Interviewer: The target is a DUF2931 family protein from Mycobacteriaceae: MAFEKEGNNIDPEFPKLIDQYNKWRSIYSYAGQPAGDEPLWEHGRLHFRYGYPLEGWTAYIIEPKDNGYEVLRTTTERHSESSESLMAFFTNIEDAGKYIIWYTGDNLRTKCHLDPIEWVWADAGLDPRVRQISLDKFVSKFELKDDPNRYFVLQAGGVQPENHLLPLTYDELDTLLLGGMPASITSHLT

The starting nanobody, numbered sequentially like the target, is: QVQLVESGGGVVQPGRSLRLSCAASGFTFSYYFMGWYRQAPGKQRELVARISYIGSLANYADSVKGRFTISRDNSKNTMYLQMNSLKPEDTAVYYCAAFLALLRWGDVDHWGQGTQVTVSS

Predicted structure:
Amino acid sequence: MAFEKEGNNIDPEFPKLIDQYNKWRSIYSYAGQPAGDEPLWEHGRLHFRYGYPLEGWTAYIIEPKDNGYEVLRTTTERHSESSESLMAFFTNIEDAGKYIIWYTGDNLRTKCHLDPIEWVWADAGLDPRVRQISLDKFVSKFELKDDPNRYFVLQAGGVQPENHLLPLTYDELDTLLLGGMPASITSHLT
Amino acid sequence: QVQLVESGGGVVQPGRSLRLSCAASGFTFSYYFMGWYRQAPGKQRELVARISYIGSLANYADSVKGRFTISRDNSKNTMYLQMNSLKPEDTAVYYCAAFLALLRWGDVDHWGQGTQVTVSS
Repeated sequence: MAFEKEGNNIDPEFPKLIDQYNKWRSIYSYAGQPAGDEPLWEHGRLHFRYGYPLEGWTAYIIEPKDNGYEVLRTTTERHSESSESLMAFFTNIEDAGKYIIWYTGDNLRTKCHLDPIEWVWADAGLDPRVRQISLDKFVSKFELKDDPNRYFVLQAGGVQPENHLLPLTYDELDTLLLGGMPASITSHLT
Repeated sequence: QVQLVESGGGVVQPGRSLRLSCAASGFTFSYYFMGWYRQAPGKQRELVARISYIGSLANYADSVKGRFTISRDNSKNTMYLQMNSLKPEDTAVYYCAAFLALLRWGDVDHWGQGTQVTVSS
């Protein structure tokens, strides 16, 4: 059954992303690893903090824009709004969310001594369902061939592993990220 | 104290082969990704090849694919770079690197001192 989106001031995909990220926070705990904080809304931006409040803590931030979503990364400095770096721009919140989940899951994979999915995607090159468009020598757009309005922009030239995010659902991404993890982690999942 | 010591560099003619070694000490070698970087005069240091913990996956720069092979032996705390069909463009100082974080979101944790490779024209 399709649901109408009229009259909602909050994009319903944000609660879905928050639930997805909190699932991964539980997976970190099952792995015996410190998890990030629960996602936090602050001044109209969604913050994903790691290591807070210890020195050197970081955050990923999703900032809504008129035509999409920016993903920013920041580190702690006493005075620093200037430390925010633009990682990517996405037209679709689920794709921005998958970027966060991908980083989160691949980081855990390295702690478990598993091959990162990023390296698999780098070796694979461009997904056949995705088109790469060079916007500048160091700026690339990646779009779905079947839905060119669903795209993202990276501050990097050439084929980048992030292109493999576009065709995936959250569930498909989870399946990839959980591949090879020991039963001590996966036995907790239903 | 962490040490990464490269060896096997030298001067060779185009089309020949060299094998670089990187001996590691002072850290748990099997917990680290390893990589080879190179820097030619007047150029930025660039990744040549990287290898995962047990050697199950490796990535290469496009300029060396099919010619270079990275490997590691965790029982000897050593990483290798087999360089075949060498070209003058491969002339550089080659550095061993060790890192825990994914390079996309982090930096190299330990660098070696480098070994010179010169492919004479």

Designer: All structures and outcomes here are computed predictions, and none is confirmed by experiment.

Interviewer: What does F33→V + L57→G do to the nanobody?

Designer: It is predicted to bind much worse. In the starting design, F33 in CDR1 rests against the target's T110, P116 and W119, while L57 in CDR2 covers the target's D115, W119 and V120. The variant has no reliable placement. Shrinking both side chains probably removes too much nonpolar contact, though their effects cannot be separated.

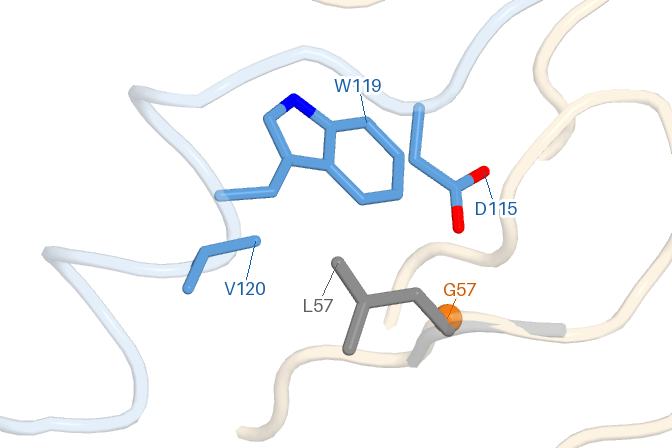
L57→G is shown with the variant laid onto the earlier pose, the old side chain gray, the new residue orange, and target D115, W119 and V120 blue. Throughout, dashed lines are the polar contacts of just the one model drawn; the text follows the consensus of the predictions, so the two can differ.

Interviewer: How about R50→K in CDR2?

Designer: The modelled interaction gets much weaker. R50 forms a salt bridge with target E118 and lies against target W119; with lysine, the binding pose becomes uncertain. Since the charge is retained, arginine's reach and flat guanidinium group may be what matters.

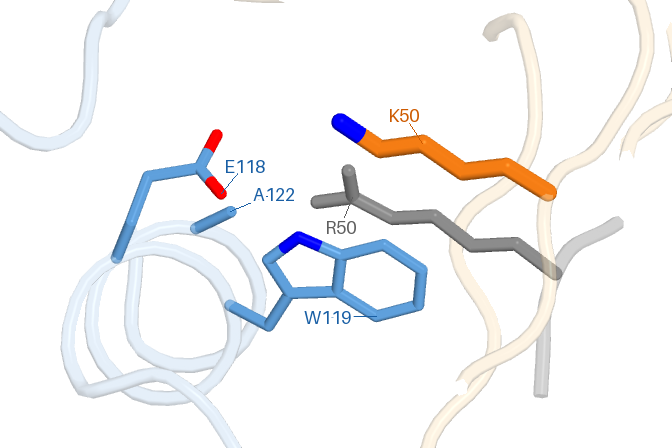
R50→K is shown with target E118, W119 and A122.

Interviewer: And F33→Y + Y53→R?

Designer: The pair is predicted to be harmless but no help, so the starting design remains the incumbent. Y33 keeps an aromatic ring against the target's T110, P116 and W119. In CDR2, R53 preserves tyrosine's hydrogen bond to the target's T110 backbone, but gives up its packing against T110 and H113.

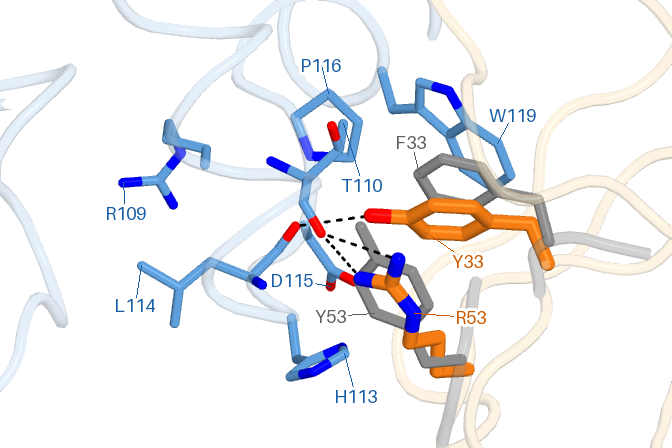
F33→Y + Y53→R appears with target residues including T110, H113, P116 and W119.

Interviewer: What happens with Y31→W in CDR1?

Designer: Predicted binding is about the same, and the mutation is not kept. Either ring leans on target H113, so the larger one seems to add nothing useful.

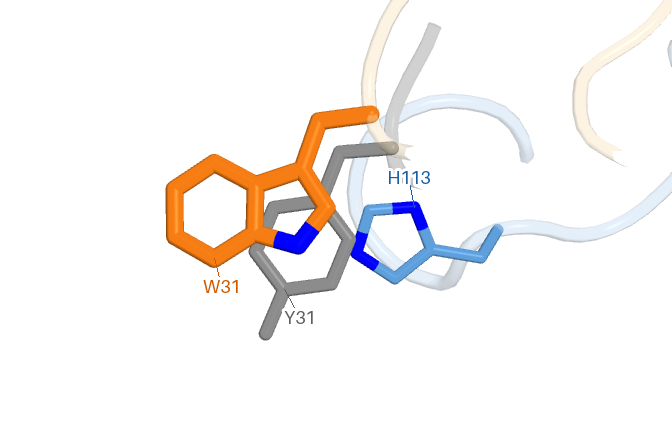
Y31→W is drawn beside target H113.

Interviewer: What about the same exchange in CDR2, Y53→W?

Designer: This variant is expected to be a stronger binder and becomes the incumbent. Tyrosine touches the target's T110 and H113 and hydrogen-bonds to the T110 backbone. Tryptophan lies against H113 and bonds to that residue's backbone instead. Its broad ring and NH donor may fit this target loop better.

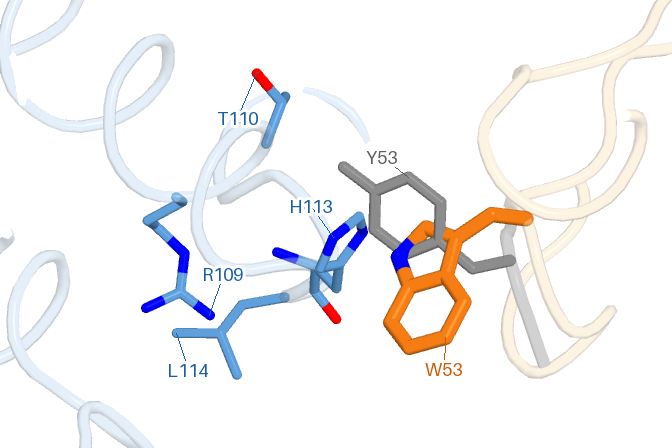
Y53→W is shown with target R109, T110, H113 and L114.

Interviewer: With W53 in place, how does A58→T + L102→G fare?

Designer: It is predicted to be very harmful, and no dependable pose emerges. A58 in CDR2 only grazes target D123, whereas L102 in CDR3 sits against the target's D106, T110 and P116. Losing leucine's bulk and loosening the loop is a plausible cause, but neither mutation is isolated.

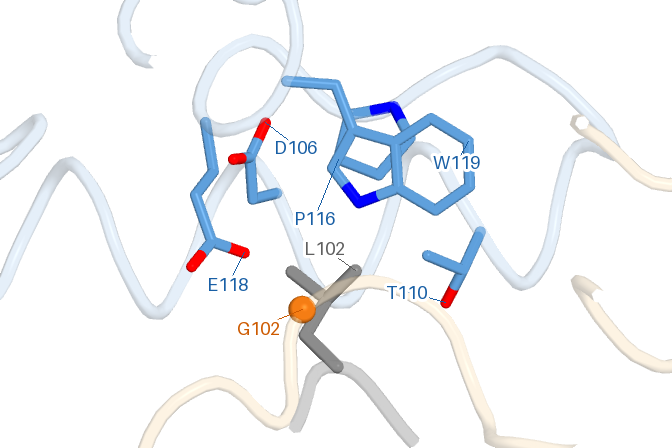
L102→G appears with target D106, T110, P116, E118 and W119.

Interviewer: What does L57→I do?

Designer: The modelled interaction gets stronger, so I57 joins W53 in the incumbent. Both isomers contact the target's D115, W119 and V120, so the contacts do not explain the gain. Branching nearer the backbone might suit this surface.

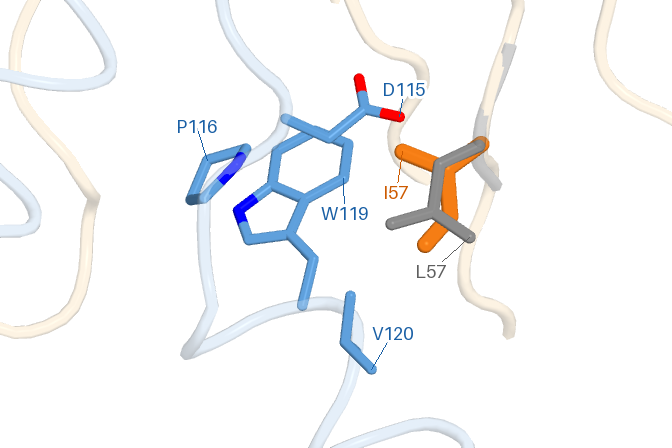
L57→I is drawn with target D115, P116, W119 and V120.

Interviewer: And R104→N + W105→Q in CDR3?

Designer: That variant is predicted to bind worse and is set aside. R104 makes salt bridges with target E118 and E162, hydrogen-bonds to Q160, and presses against W102, P161 and E162; asparagine makes only glancing contacts. The binder's W105 hydrogen-bonds to target Y60 and Y99 and nestles against Y60, W102, Y103 and D106. Glutamine retains just the Y103 packing and a backbone hydrogen bond to target R73. Lost charge pairing and lost aromatic contact could both contribute.

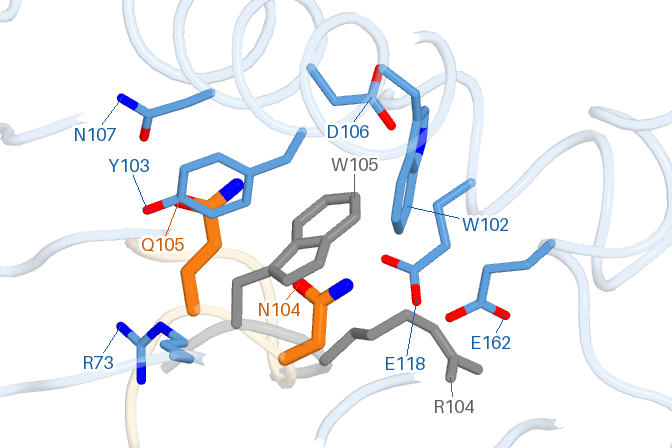
R104→N + W105→Q is shown with target residues including R73, W102, Y103, E118 and E162.

Interviewer: Staying in CDR3, what about F99→W?

Designer: Expected binding hardly changes, and F99 stays. Phenylalanine rests on target W119, while tryptophan only brushes it, which suggests some latitude in this contact.

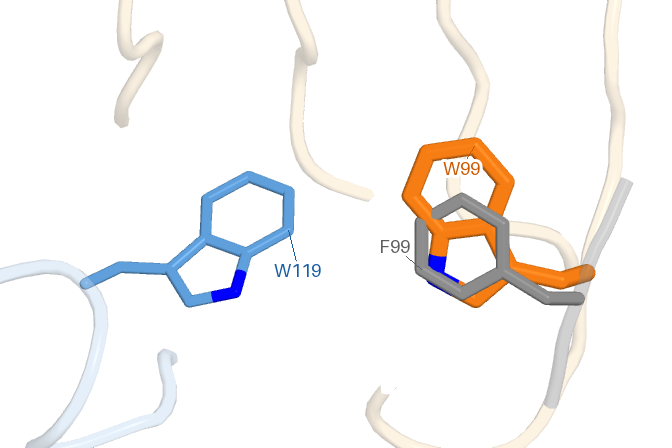
F99→W appears beside target W119.

Interviewer: How does N59→R in CDR2 turn out?

Designer: It is expected to be a much weaker binder, without a trustworthy pose. In the incumbent, N59 only skims the target's W119, A122 and D123, so lost contacts explain little. Arginine may simply be too long for the space.

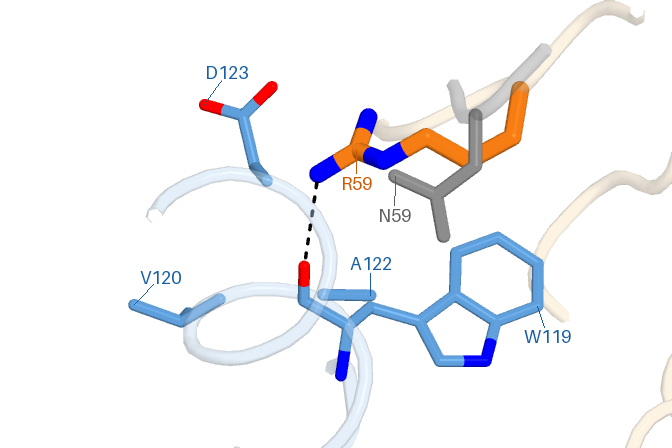
N59→R is drawn with target W119, V120, A122 and D123.

Interviewer: What about W53→V?

Designer: The nanobody is predicted to bind far worse. W53 now lies against the target's T110, H113 and L114, and with valine the complex cannot be placed with confidence. Tyrosine, arginine and tryptophan all reach this patch and can donate hydrogen bonds, so valine probably lacks the necessary length or donor.

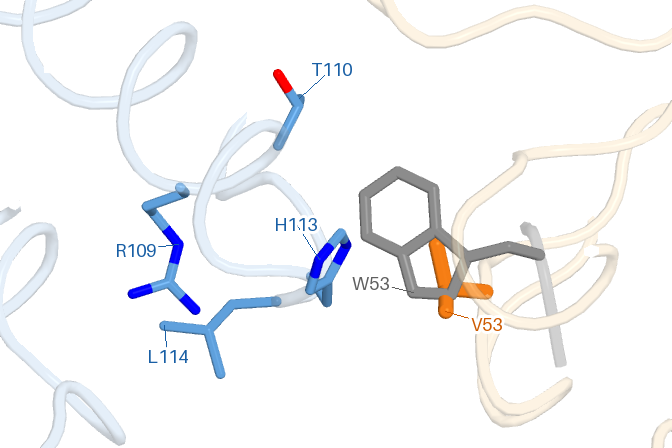
W53→V is shown with target R109, T110, H113 and L114.

Interviewer: And R50→N?

Designer: The mutation is predicted to be very harmful and leaves the pose unresolved. Short, neutral asparagine cannot replace the salt bridge to target E118 and probably covers less of W119. Together with the lysine result, this points to a need for both arginine's charge and its shape.

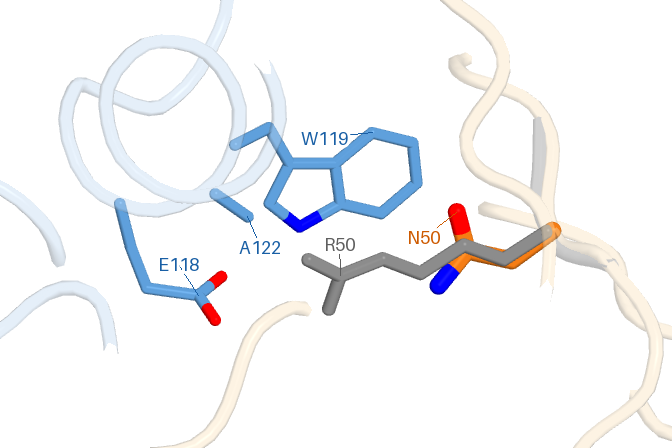
R50→N is laid onto the earlier design's pose, with target E118, W119 and A122.

Interviewer: What does S56→D in CDR2 do?

Designer: The modelled interaction gets far weaker. Serine's hydroxyl hydrogen-bonds to target D115, whereas aspartate puts a negative charge beside that carboxylate. Trading a hydrogen bond for repulsion is the likely cause, and S56 stays.

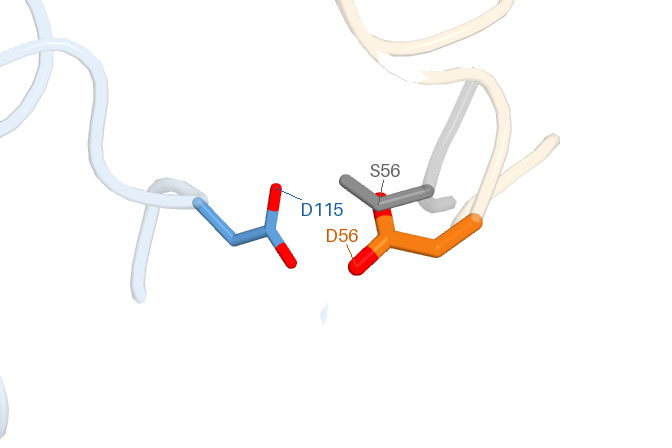
S56→D appears beside target D115.

Interviewer: How about Y31→D + L100→Q?

Designer: The pair is predicted to be helpful, and both mutations enter the incumbent. D31 replaces ring packing against target H113 with a hydrogen bond. In CDR3, L100 has no consistent contact, while Q100 lightly touches target T110. The binder's W53 also switches from packing against target L114 to hydrogen-bonding with its backbone. The new polar contacts may explain the gain, but neither mutation can take the credit alone.

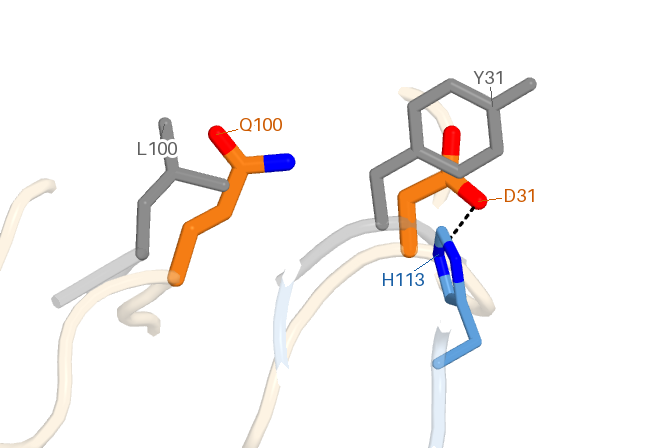
Y31→D + L100→Q is drawn with target H113.

Interviewer: From there, what happens with I57→L + N59→S?

Designer: The variant is expected to be a far weaker binder and is dropped. L57 keeps the target's D115 and W119 but loses V120. In this incumbent, N59 lies against target W119 and hydrogen-bonds to its backbone, while serine makes no lasting contact. The earlier comparison favors isoleucine over leucine, and the size of this drop suggests that serine adds a cost.

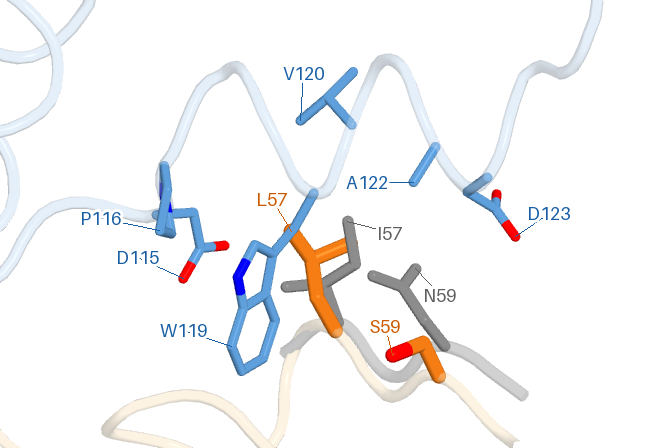
I57→L + N59→S is shown with target residues including D115, W119 and V120.

Interviewer: And S30→N in CDR1?

Designer: The modelled interaction is essentially unchanged, so S30 stays. Both side chains merely graze target H113, consistent with a position at the rim.

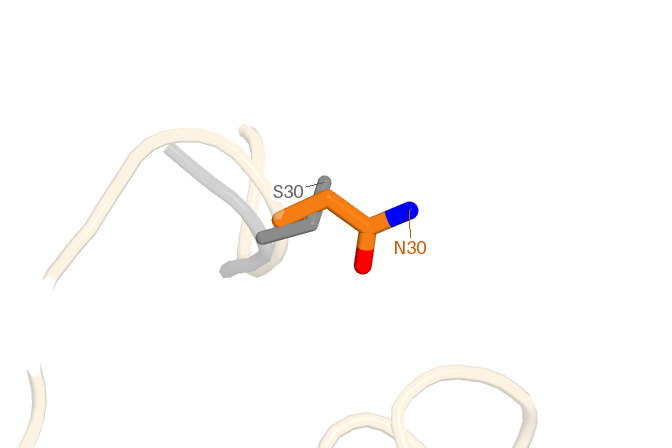
S30→N is shown with no target residue near enough to draw.

Interviewer: Which design ranks highest overall?

Designer: The one carrying Y31→D + Y53→W + L57→I + L100→Q. It is predicted to bind far better than the start, with a confidently modelled interface. Its sequence is: QVQLVESGGGVVQPGRSLRLSCAASGFTFSDYFMGWYRQAPGKQRELVARISWIGSIANYADSVKGRFTISRDNSKNTMYLQMNSLKPEDTAVYYCAAFQALLRWGDVDHWGQGTQVTVSS

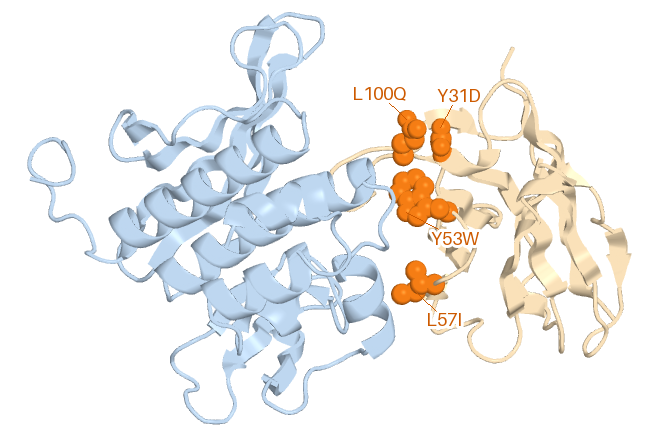
The whole final complex shows the target in pale blue, the binder in pale orange, and side chains that differ from the start as orange spheres.

Interviewer: What does this target want from a binder?

Designer: The predictions favor close nonpolar cover over the target's T110, P116, W119 and V120. The binder supplies it with aromatic rings at 33 and 99, isoleucine at 57 and leucine at 102, although the evidence at 33 and 102 comes from paired mutations.

They also favor matched partners for the target's acids: binder R50 for E118, binder R104 for E118 and E162, and the hydroxyls of binder S52 and S56 for D115. Binder W105 meets the target's aromatic patch around W102 and Y103. Along the target's H113 loop, binder position 53 does best with tryptophan, while 31 accepts a ring or, alongside Q100, aspartate. Asparagine is preferred at binder position 59.

The predictions argue against shrinking the packing side chains, placing negative charge beside target D115, putting arginine at binder position 59, or replacing binder R50, even with lysine.